The target is dCTP deaminase.

Target sequence: MILSDREIKKYLETGSLVVKPIDDPDVQIQSAGIDLRLGSEFRIFKTAAIPYIDTRKEQEVDYTEKVSLDDGRPFIIHPGEFVLAPIKEYIRIPSDLAASVDGKSSLGRIGISIHATSASINPGWEGYFVLEITNVGRMPVALYPGMRIAKLVLHKLSSECERPYDKRPDTKYNKENSTSDSRIYREAQLNGTASG

Starting minibinder sequence: GEEERAFAEARRELEAFMEAGDFSPEAQLRLFRRLAPILGGRLRLFYRVARLLKQLMNRRGMKDYAEFYVKFRAVFEADRRRRQ

In silico complex, binder last:
Amino acid sequence: MILSDREIKKYLETGSLVVKPIDDPDVQIQSAGIDLRLGSEFRIFKTAAIPYIDTRKEQEVDYTEKVSLDDGRPFIIHPGEFVLAPIKEYIRIPSDLAASVDGKSSLGRIGISIHATSASINPGWEGYFVLEITNVGRMPVALYPGMRIAKLVLHKLSSECERPYDKRPDTKYNKENSTSDSRIYREAQLNGTASG
Amino acid sequence: GEEERAFAEARRELEAFMEAGDFSPEAQLRLFRRLAPILGGRLRLFYRVARLLKQLMNRRGMKDYAEFYVKFRAVFEADRRRRQ
């Protein structure tokens, strides 16, 4: 079941769901979700730093760099660019909810995608959700920190989950790693004796 | 080809600009006026060079790419219109 604005407000009031700051609740809390705003930090890929990303190995060189913008200055994203950008709000999802992050159709119509894959948020996860922004259009687009760029949709689980994300190893120590390099190599190691 | 030579020339101009360390509005305008004839009104080449400028500025922690882009685009468009 998708939470309505009534249930969203109840979850926020009890503190089991955290979305902060909500600077304008009348605008951000919608009938069936919470509008999320673009942060001011972007990660750009340094294509010359390594020849390719090896999904079976931890990279020794940082192939991204951080760009922080003041409010009022746009990030111009060119066609074909891919950037990582955390949202402005800190989110904590309780063990009885899952979440999804939807793009806005108005941005989609000018070629802005906010996810390379589906944007699911597991029960027990917390942090600044990282948008995976691609310009698949034909024109450069100005993205402004603080703009509403996505919608958080909350799903009531049929029952509280047995293994929430915050009960897994490393989750507390990794809540900001969503803007860092991909951890795909750890999956290769778990699937077998990956010898790098 | 001709586009790759123009790109290489534009890259050298951008790299020299970044090395010189003068990012004043006057230096910006001189740069963009030097780049425009190299680009020859070719919009795809313009976007390619603008993207390189963005990358070079990001590496130096410069946060005002949007201001540079608007000026660069204006100079490019003025040159393109003169070429018919």

All structures and binding outcomes here are computer predictions, not measurements.

## Variant 1: K54L

With K54L, predicted binding deteriorates sharply relative to the starting design. The binder's K54, on helix 3, rests against the target's F75, hydrogen-bonds to the backbone of I76 and forms a salt bridge with E81. Leucine can make neither polar interaction, which probably explains the loss, though the variant cannot be placed reliably on the target. The starting sequence remains the working design.

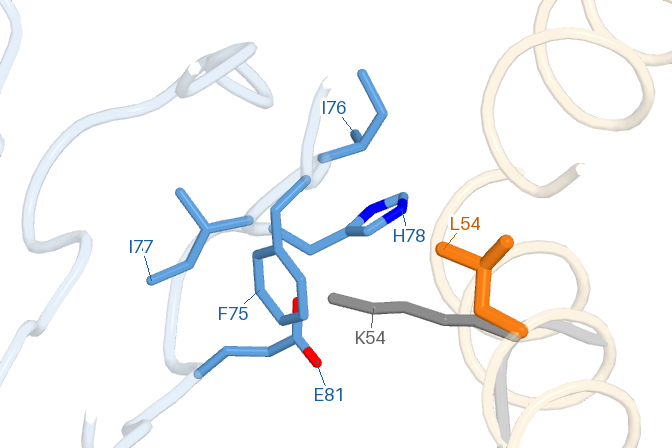
K54L overlaid on the earlier design's pose, with the old side chain gray, the new one orange and target residues including F75, I76 and E81 blue. Dashes in these pictures mark polar contacts in a single prediction; the text counts only contacts that most of the models share.

## Variant 2: R51M

The binder is altered by R51M, and its predicted grip stays about as it was. On helix 3, R51 hydrogen-bonds to the backbone of the target's P79 and lies against E81. Methionine gives up that bond but touches both H78 and E81, apparently an even trade. The working design keeps arginine.

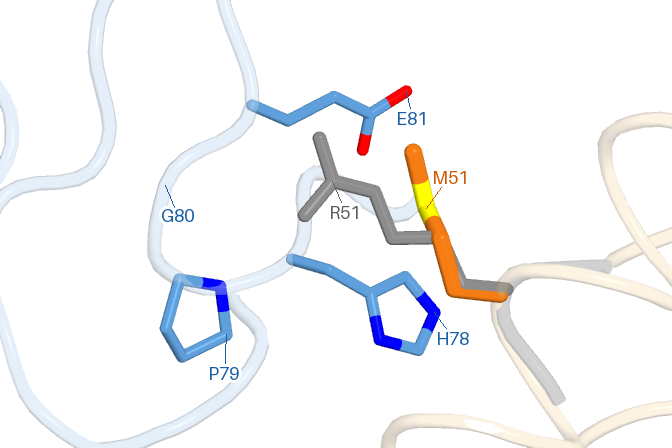
R51M beside target residues H78, P79, G80 and E81.

## Variant 3: K54R

Given K54R, predicted binding rises. Arginine preserves lysine's contacts with the target's F75, I76 and E81. Nearby, the binder's N58 gains hydrogen bonds to the target's E65 and K66 backbone, and binder R59 forms a salt bridge with E65, although binder Y65 loses its packing against target H78. The longer side chain may let helix 3 settle more favorably while preserving the charge. K54R joins the working design.

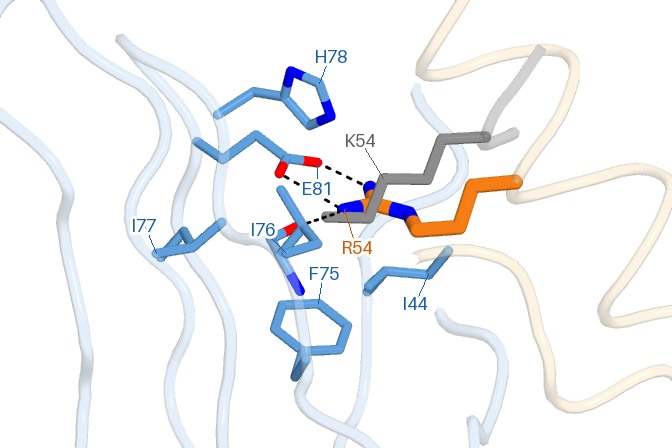
K54R with target residues I44, F75, I76 and E81.

## Variant 4: A66L

Carrying A66L, the binder is expected to attach less firmly. A66, on helix 4, sits against the target's P74 and I76. Leucine finds no additional partner, and the binder's N58 loses its hydrogen bond to the target's K66 backbone. The extra bulk may nudge the binder out of position, so alanine stays.

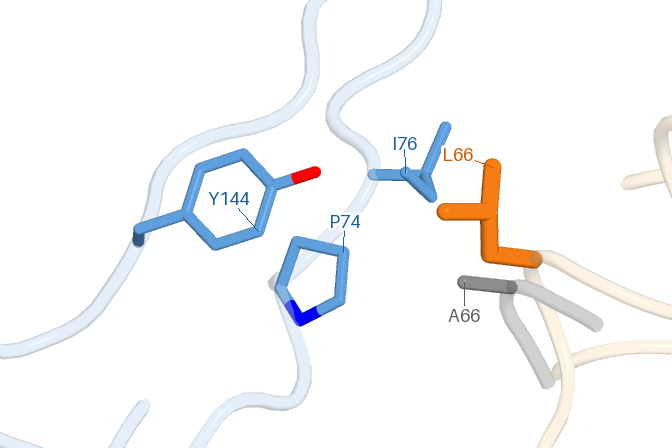
A66L near target residues P74, I76 and Y144.

## Variant 5: K63W

What K63W does to predicted binding is weaken it. K63, in the loop between helices 3 and 4, hydrogen-bonds to the target's S68 backbone, touches D70 and makes a backbone hydrogen bond with the target's R73. Tryptophan exchanges all this for contact with V67, and the binder's N58 and R59 lose their polar links too. A bulky ring seems ill suited to this polar stretch, and K63 is retained.

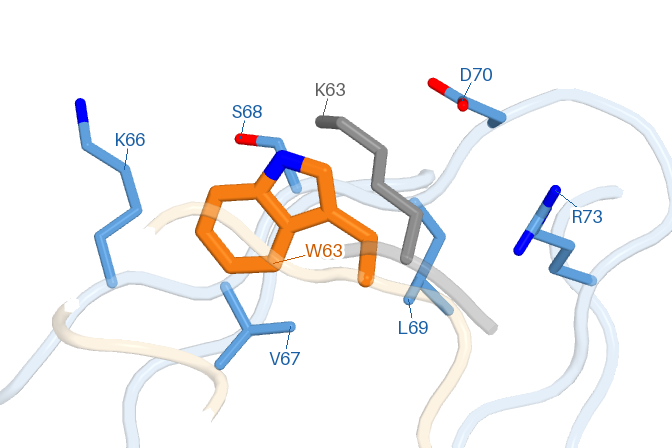
K63W alongside target residues V67, S68, D70 and R73.

## Variant 6: Q55S

Checked in silico, Q55S looks like an upgrade. Q55, on helix 3, only grazes the target's E65, and serine makes similarly faint contact with I44 and E65. Meanwhile the binder's R54 gains packing against I44, so a smaller side chain may help by giving its neighbor room. Q55S is carried forward.

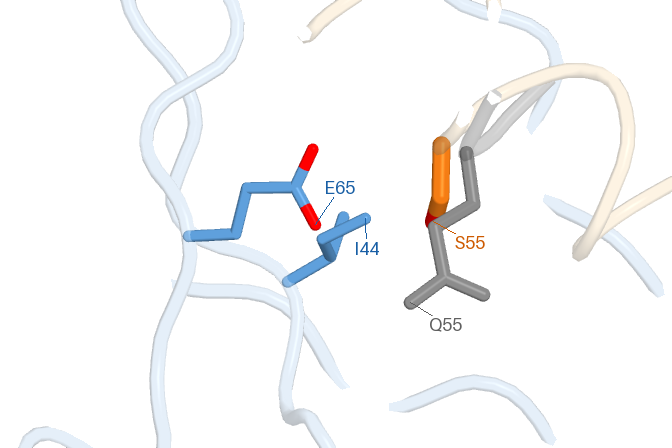
Q55S with target residues I44 and E65.

## Variant 7: N58I

With N58I, modelled binding deteriorates relative to the working design. Isoleucine maintains this helix 3 position's contact with the target's V67 but cannot reproduce asparagine's hydrogen bonds to E65 and the K66 backbone. Binder Y47 also loses contact with target P79. A new salt bridge from binder K63 to target D70 apparently falls short of compensating, and the substitution is dropped.

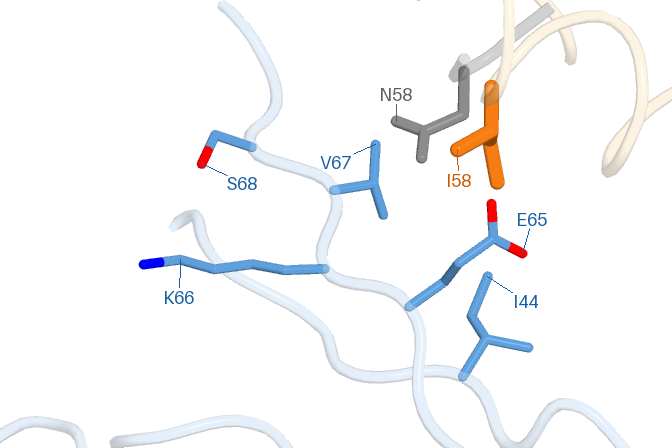
N58I beside target residues E65, K66 and V67.

## Variant 8: R51I

Altering the binder by R51I leaves its computed grip essentially unchanged. In the current working design, R51 simply leans on the target's H78 and E81, and isoleucine does likewise. This suggests that a positive charge is dispensable here, even beside a glutamate. With nothing gained, R51 stays.

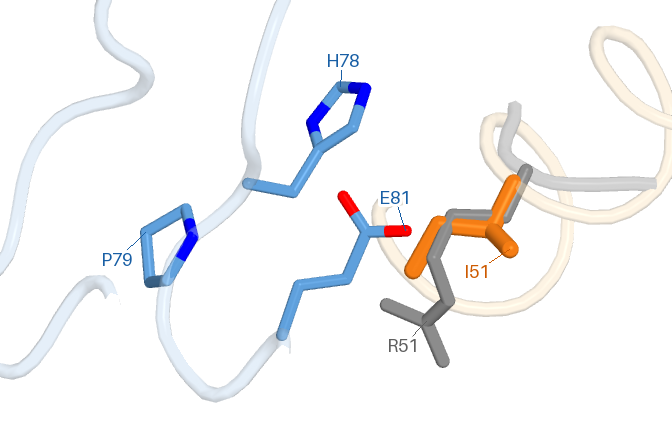
R51I near target residues H78, P79 and E81.

## Variant 9: A66Y

Given A66Y, predicted binding drops steeply. Tyrosine still meets the target's P74 and I76, but contacts shift elsewhere. The binder's R59 loses its salt bridge to target E65, and K63 swaps its hydrogen bond to the target's S68 backbone for a salt bridge with D70. Although binder Y69 gains contact with I76, fitting in the ring probably disturbs the wider interface. Alanine is kept.

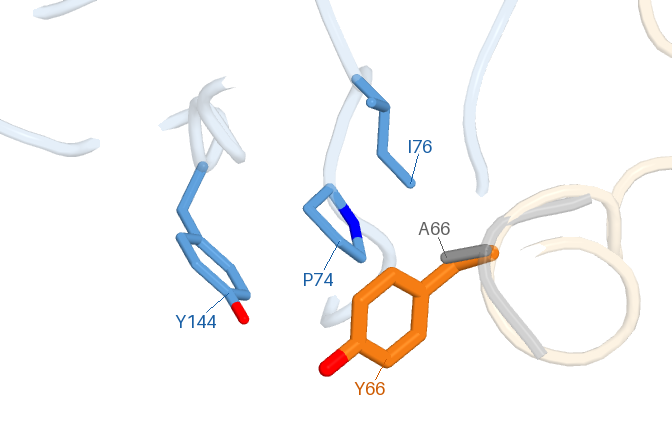
A66Y with target residues P74, I76 and Y144.

## Variant 10: R51L

Carrying R51L, the binder is predicted to hold on less firmly. Leucine touches the target's H78 but no longer E81, and the salt bridge between binder R59 and target E65 disappears. Methionine and isoleucine are also uncharged, yet both reach E81 and are tolerated, so leucine's shape is the likelier problem. The working design is unchanged.

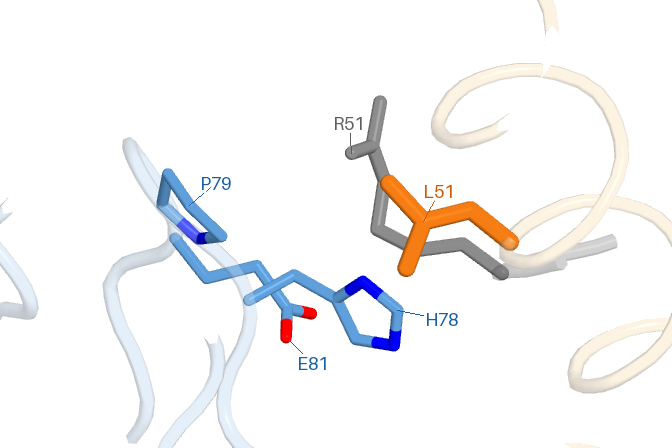
R51L beside target residues H78, P79 and E81.

## Variant 11: R73P

What R73P does to modelled binding is weaken it severely. The binder's own R73 only brushes the target's P140, so there is little direct contact to lose. It lies within helix 4, however, where proline would remove a backbone hydrogen bond and could distort a helix that carries several interface residues. No reliable bound arrangement emerges, and the substitution is discarded.

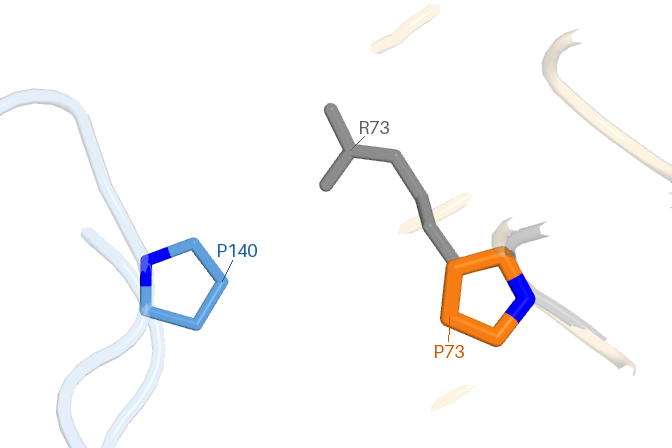
R73P overlaid on the earlier design's pose, near target residue P140.

## Variant 12: N58Y

Evaluated computationally, N58Y looks like a step up. Tyrosine gives up asparagine's hydrogen bonds but spreads across a hydrophobic patch formed by the target's I44, V67, L69 and F75, where isoleucine reaches only V67. Binder K63 also picks up contact with L69. Covering this patch seems to outweigh the other losses: binder R54's contact with I44, and binder E67's salt bridge with target R73. N58Y enters the working design.

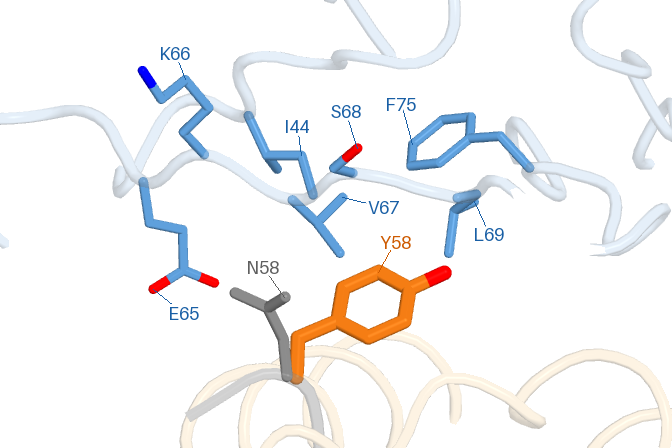
N58Y among target residues I44, V67, L69 and F75.

## Variant 13: Y58W

With Y58W, predicted binding falls far below that of the working design. Tryptophan retains the target's I44, V67 and F75 but misses L69. The binder's R54 also comes away from F75, and R59 loses its salt bridge to target E65. The patch appears to reward a particular fit, which the wider double ring cannot achieve without unsettling its neighbors. Tyrosine stays.

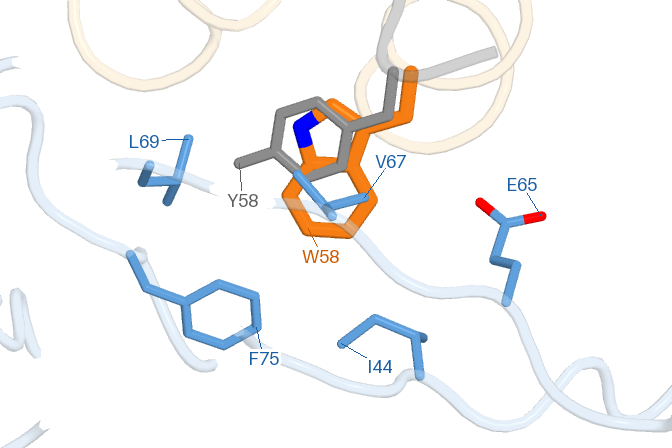
Y58W with target residues I44, V67, L69 and F75.

## Variant 14: K63E

The binder is altered by K63E, and its predicted grip loosens greatly. The loop's hydrogen bond to the target's S68 backbone gives way to one with the backbone of D70, and glutamate's negative charge ends up close to that of D70. Repulsion between the two is a plausible cause, compounded by the lost S68 bond. Lysine is retained.

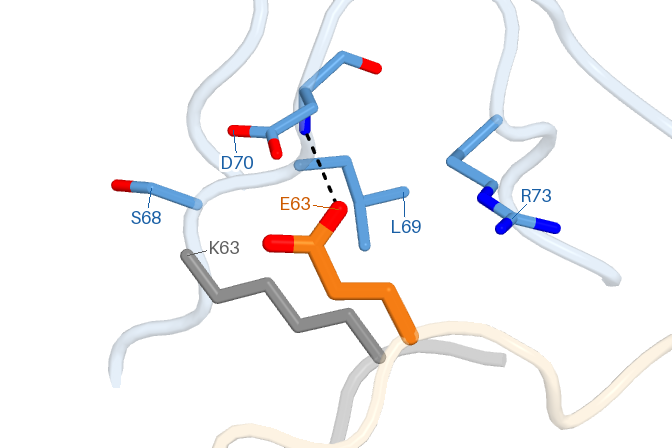
K63E near target residues S68, L69, D70 and R73.

## Variant 15: F46L

Given F46L, computed binding rises. Neither phenylalanine nor leucine at this helix 3 position touches the target consistently, so the contacts do not explain the gain. An effect on how the binder's own helices pack together is possible, but speculative. F46L becomes part of the working design.

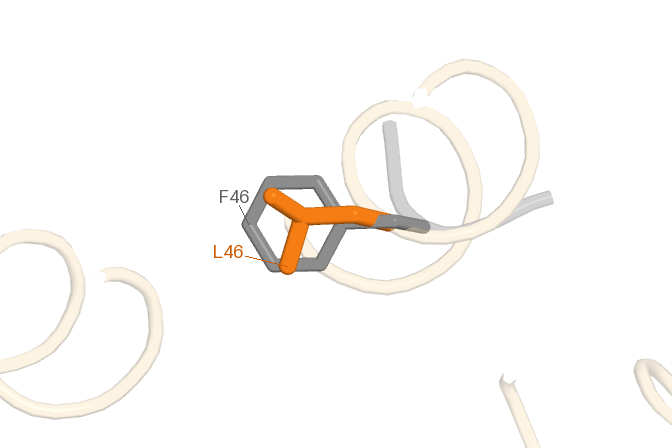
F46L, with no target residue close enough to be drawn.

## Variant 16: A66E

Carrying A66E, the binder is expected to attach about as firmly as before. Glutamate keeps the contacts with the target's P74 and I76 and adds a salt bridge to the target's R73. That pairing may offset the cost of a larger side chain, a compensation unavailable to leucine or tyrosine. The working design keeps A66.

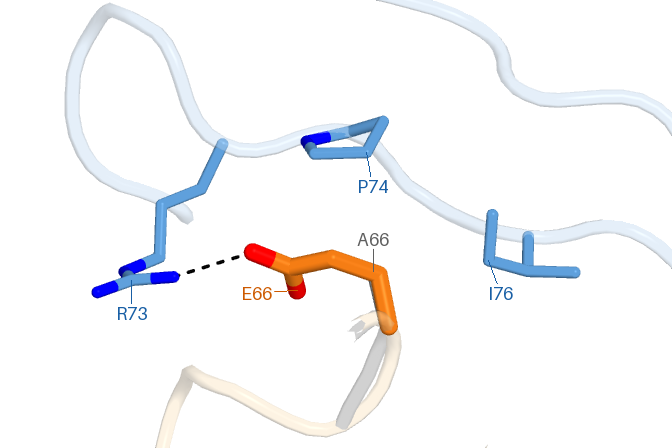
A66E beside target residues R73, P74 and I76.

## Variant 17: R51H

The predicted effect of R51H is to weaken binding substantially. Histidine touches and hydrogen-bonds to the target's E81 but loses H78, while binder S55 loses a hydrogen bond that it now makes to target E65 in the working design. Taken together with leucine, this suggests that position 51 needs to span both H78 and E81. Arginine remains.

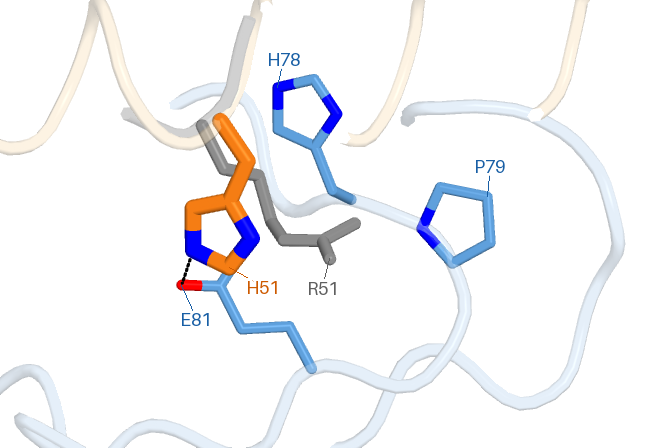
R51H with target residues H78, P79 and E81.

## Variant 18: D64A

Checked in silico, D64A looks like a wash. The binder's loop residue D64 has only fleeting contact with the target's R73, whereas alanine settles against it. The added packing may be too modest to matter, or may be balanced by losing a negative charge near that arginine. The substitution is not carried forward.

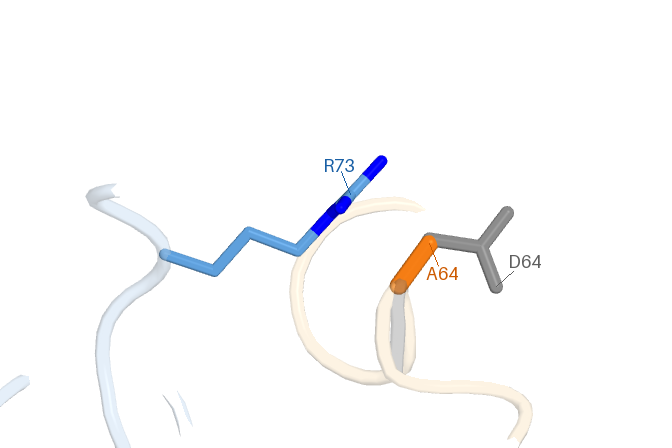
D64A next to target residue R73.

## What the target wants

The best design overall combines F46L, K54R, Q55S and N58Y. It is predicted to bind far better than the starting design, and its interface is modelled with confidence.

Final sequence: GEEERAFAEARRELEAFMEAGDFSPEAQLRLFRRLAPILGGRLRLLYRVARLLRSLMYRRGMKDYAEFYVKFRAVFEADRRRRQ

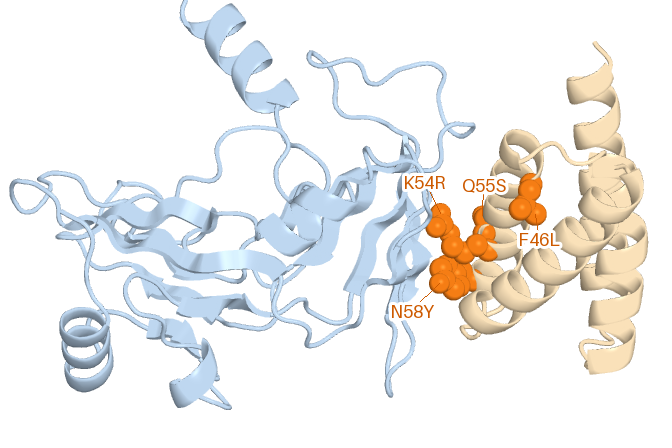
The final complex, with the target pale blue, the binder pale orange and side chains that differ from the start shown as orange spheres.

The predictions favor a binder whose helix 3 combines polar anchoring with a well-fitted aromatic ring. Position 54 does best with arginine, linking the target's E81 and I76 backbone, and position 58 with tyrosine, covering I44, V67, L69 and F75. A small serine at 55 and arginine at 59 engage the target's E65. Position 51 accepts arginine, methionine or isoleucine, each touching both H78 and E81. Away from the interface, leucine is preferred to phenylalanine at 46.

In the loop, the predictions favor lysine at 63, bonded to the target's S68 backbone. On helix 4, alanine suffices at 66, and glutamate is tolerated. The binder's Y47, Y65 and Y69 complete the interface against the target's I76, H78, P79 and P140, though no variant tests them.

The choices that predicted binding argues against are leucine at 54, leucine or histidine at 51, isoleucine or tryptophan at 58, a bulky ring or negative charge at 63, large hydrophobic side chains at 66, and proline at 73 within helix 4.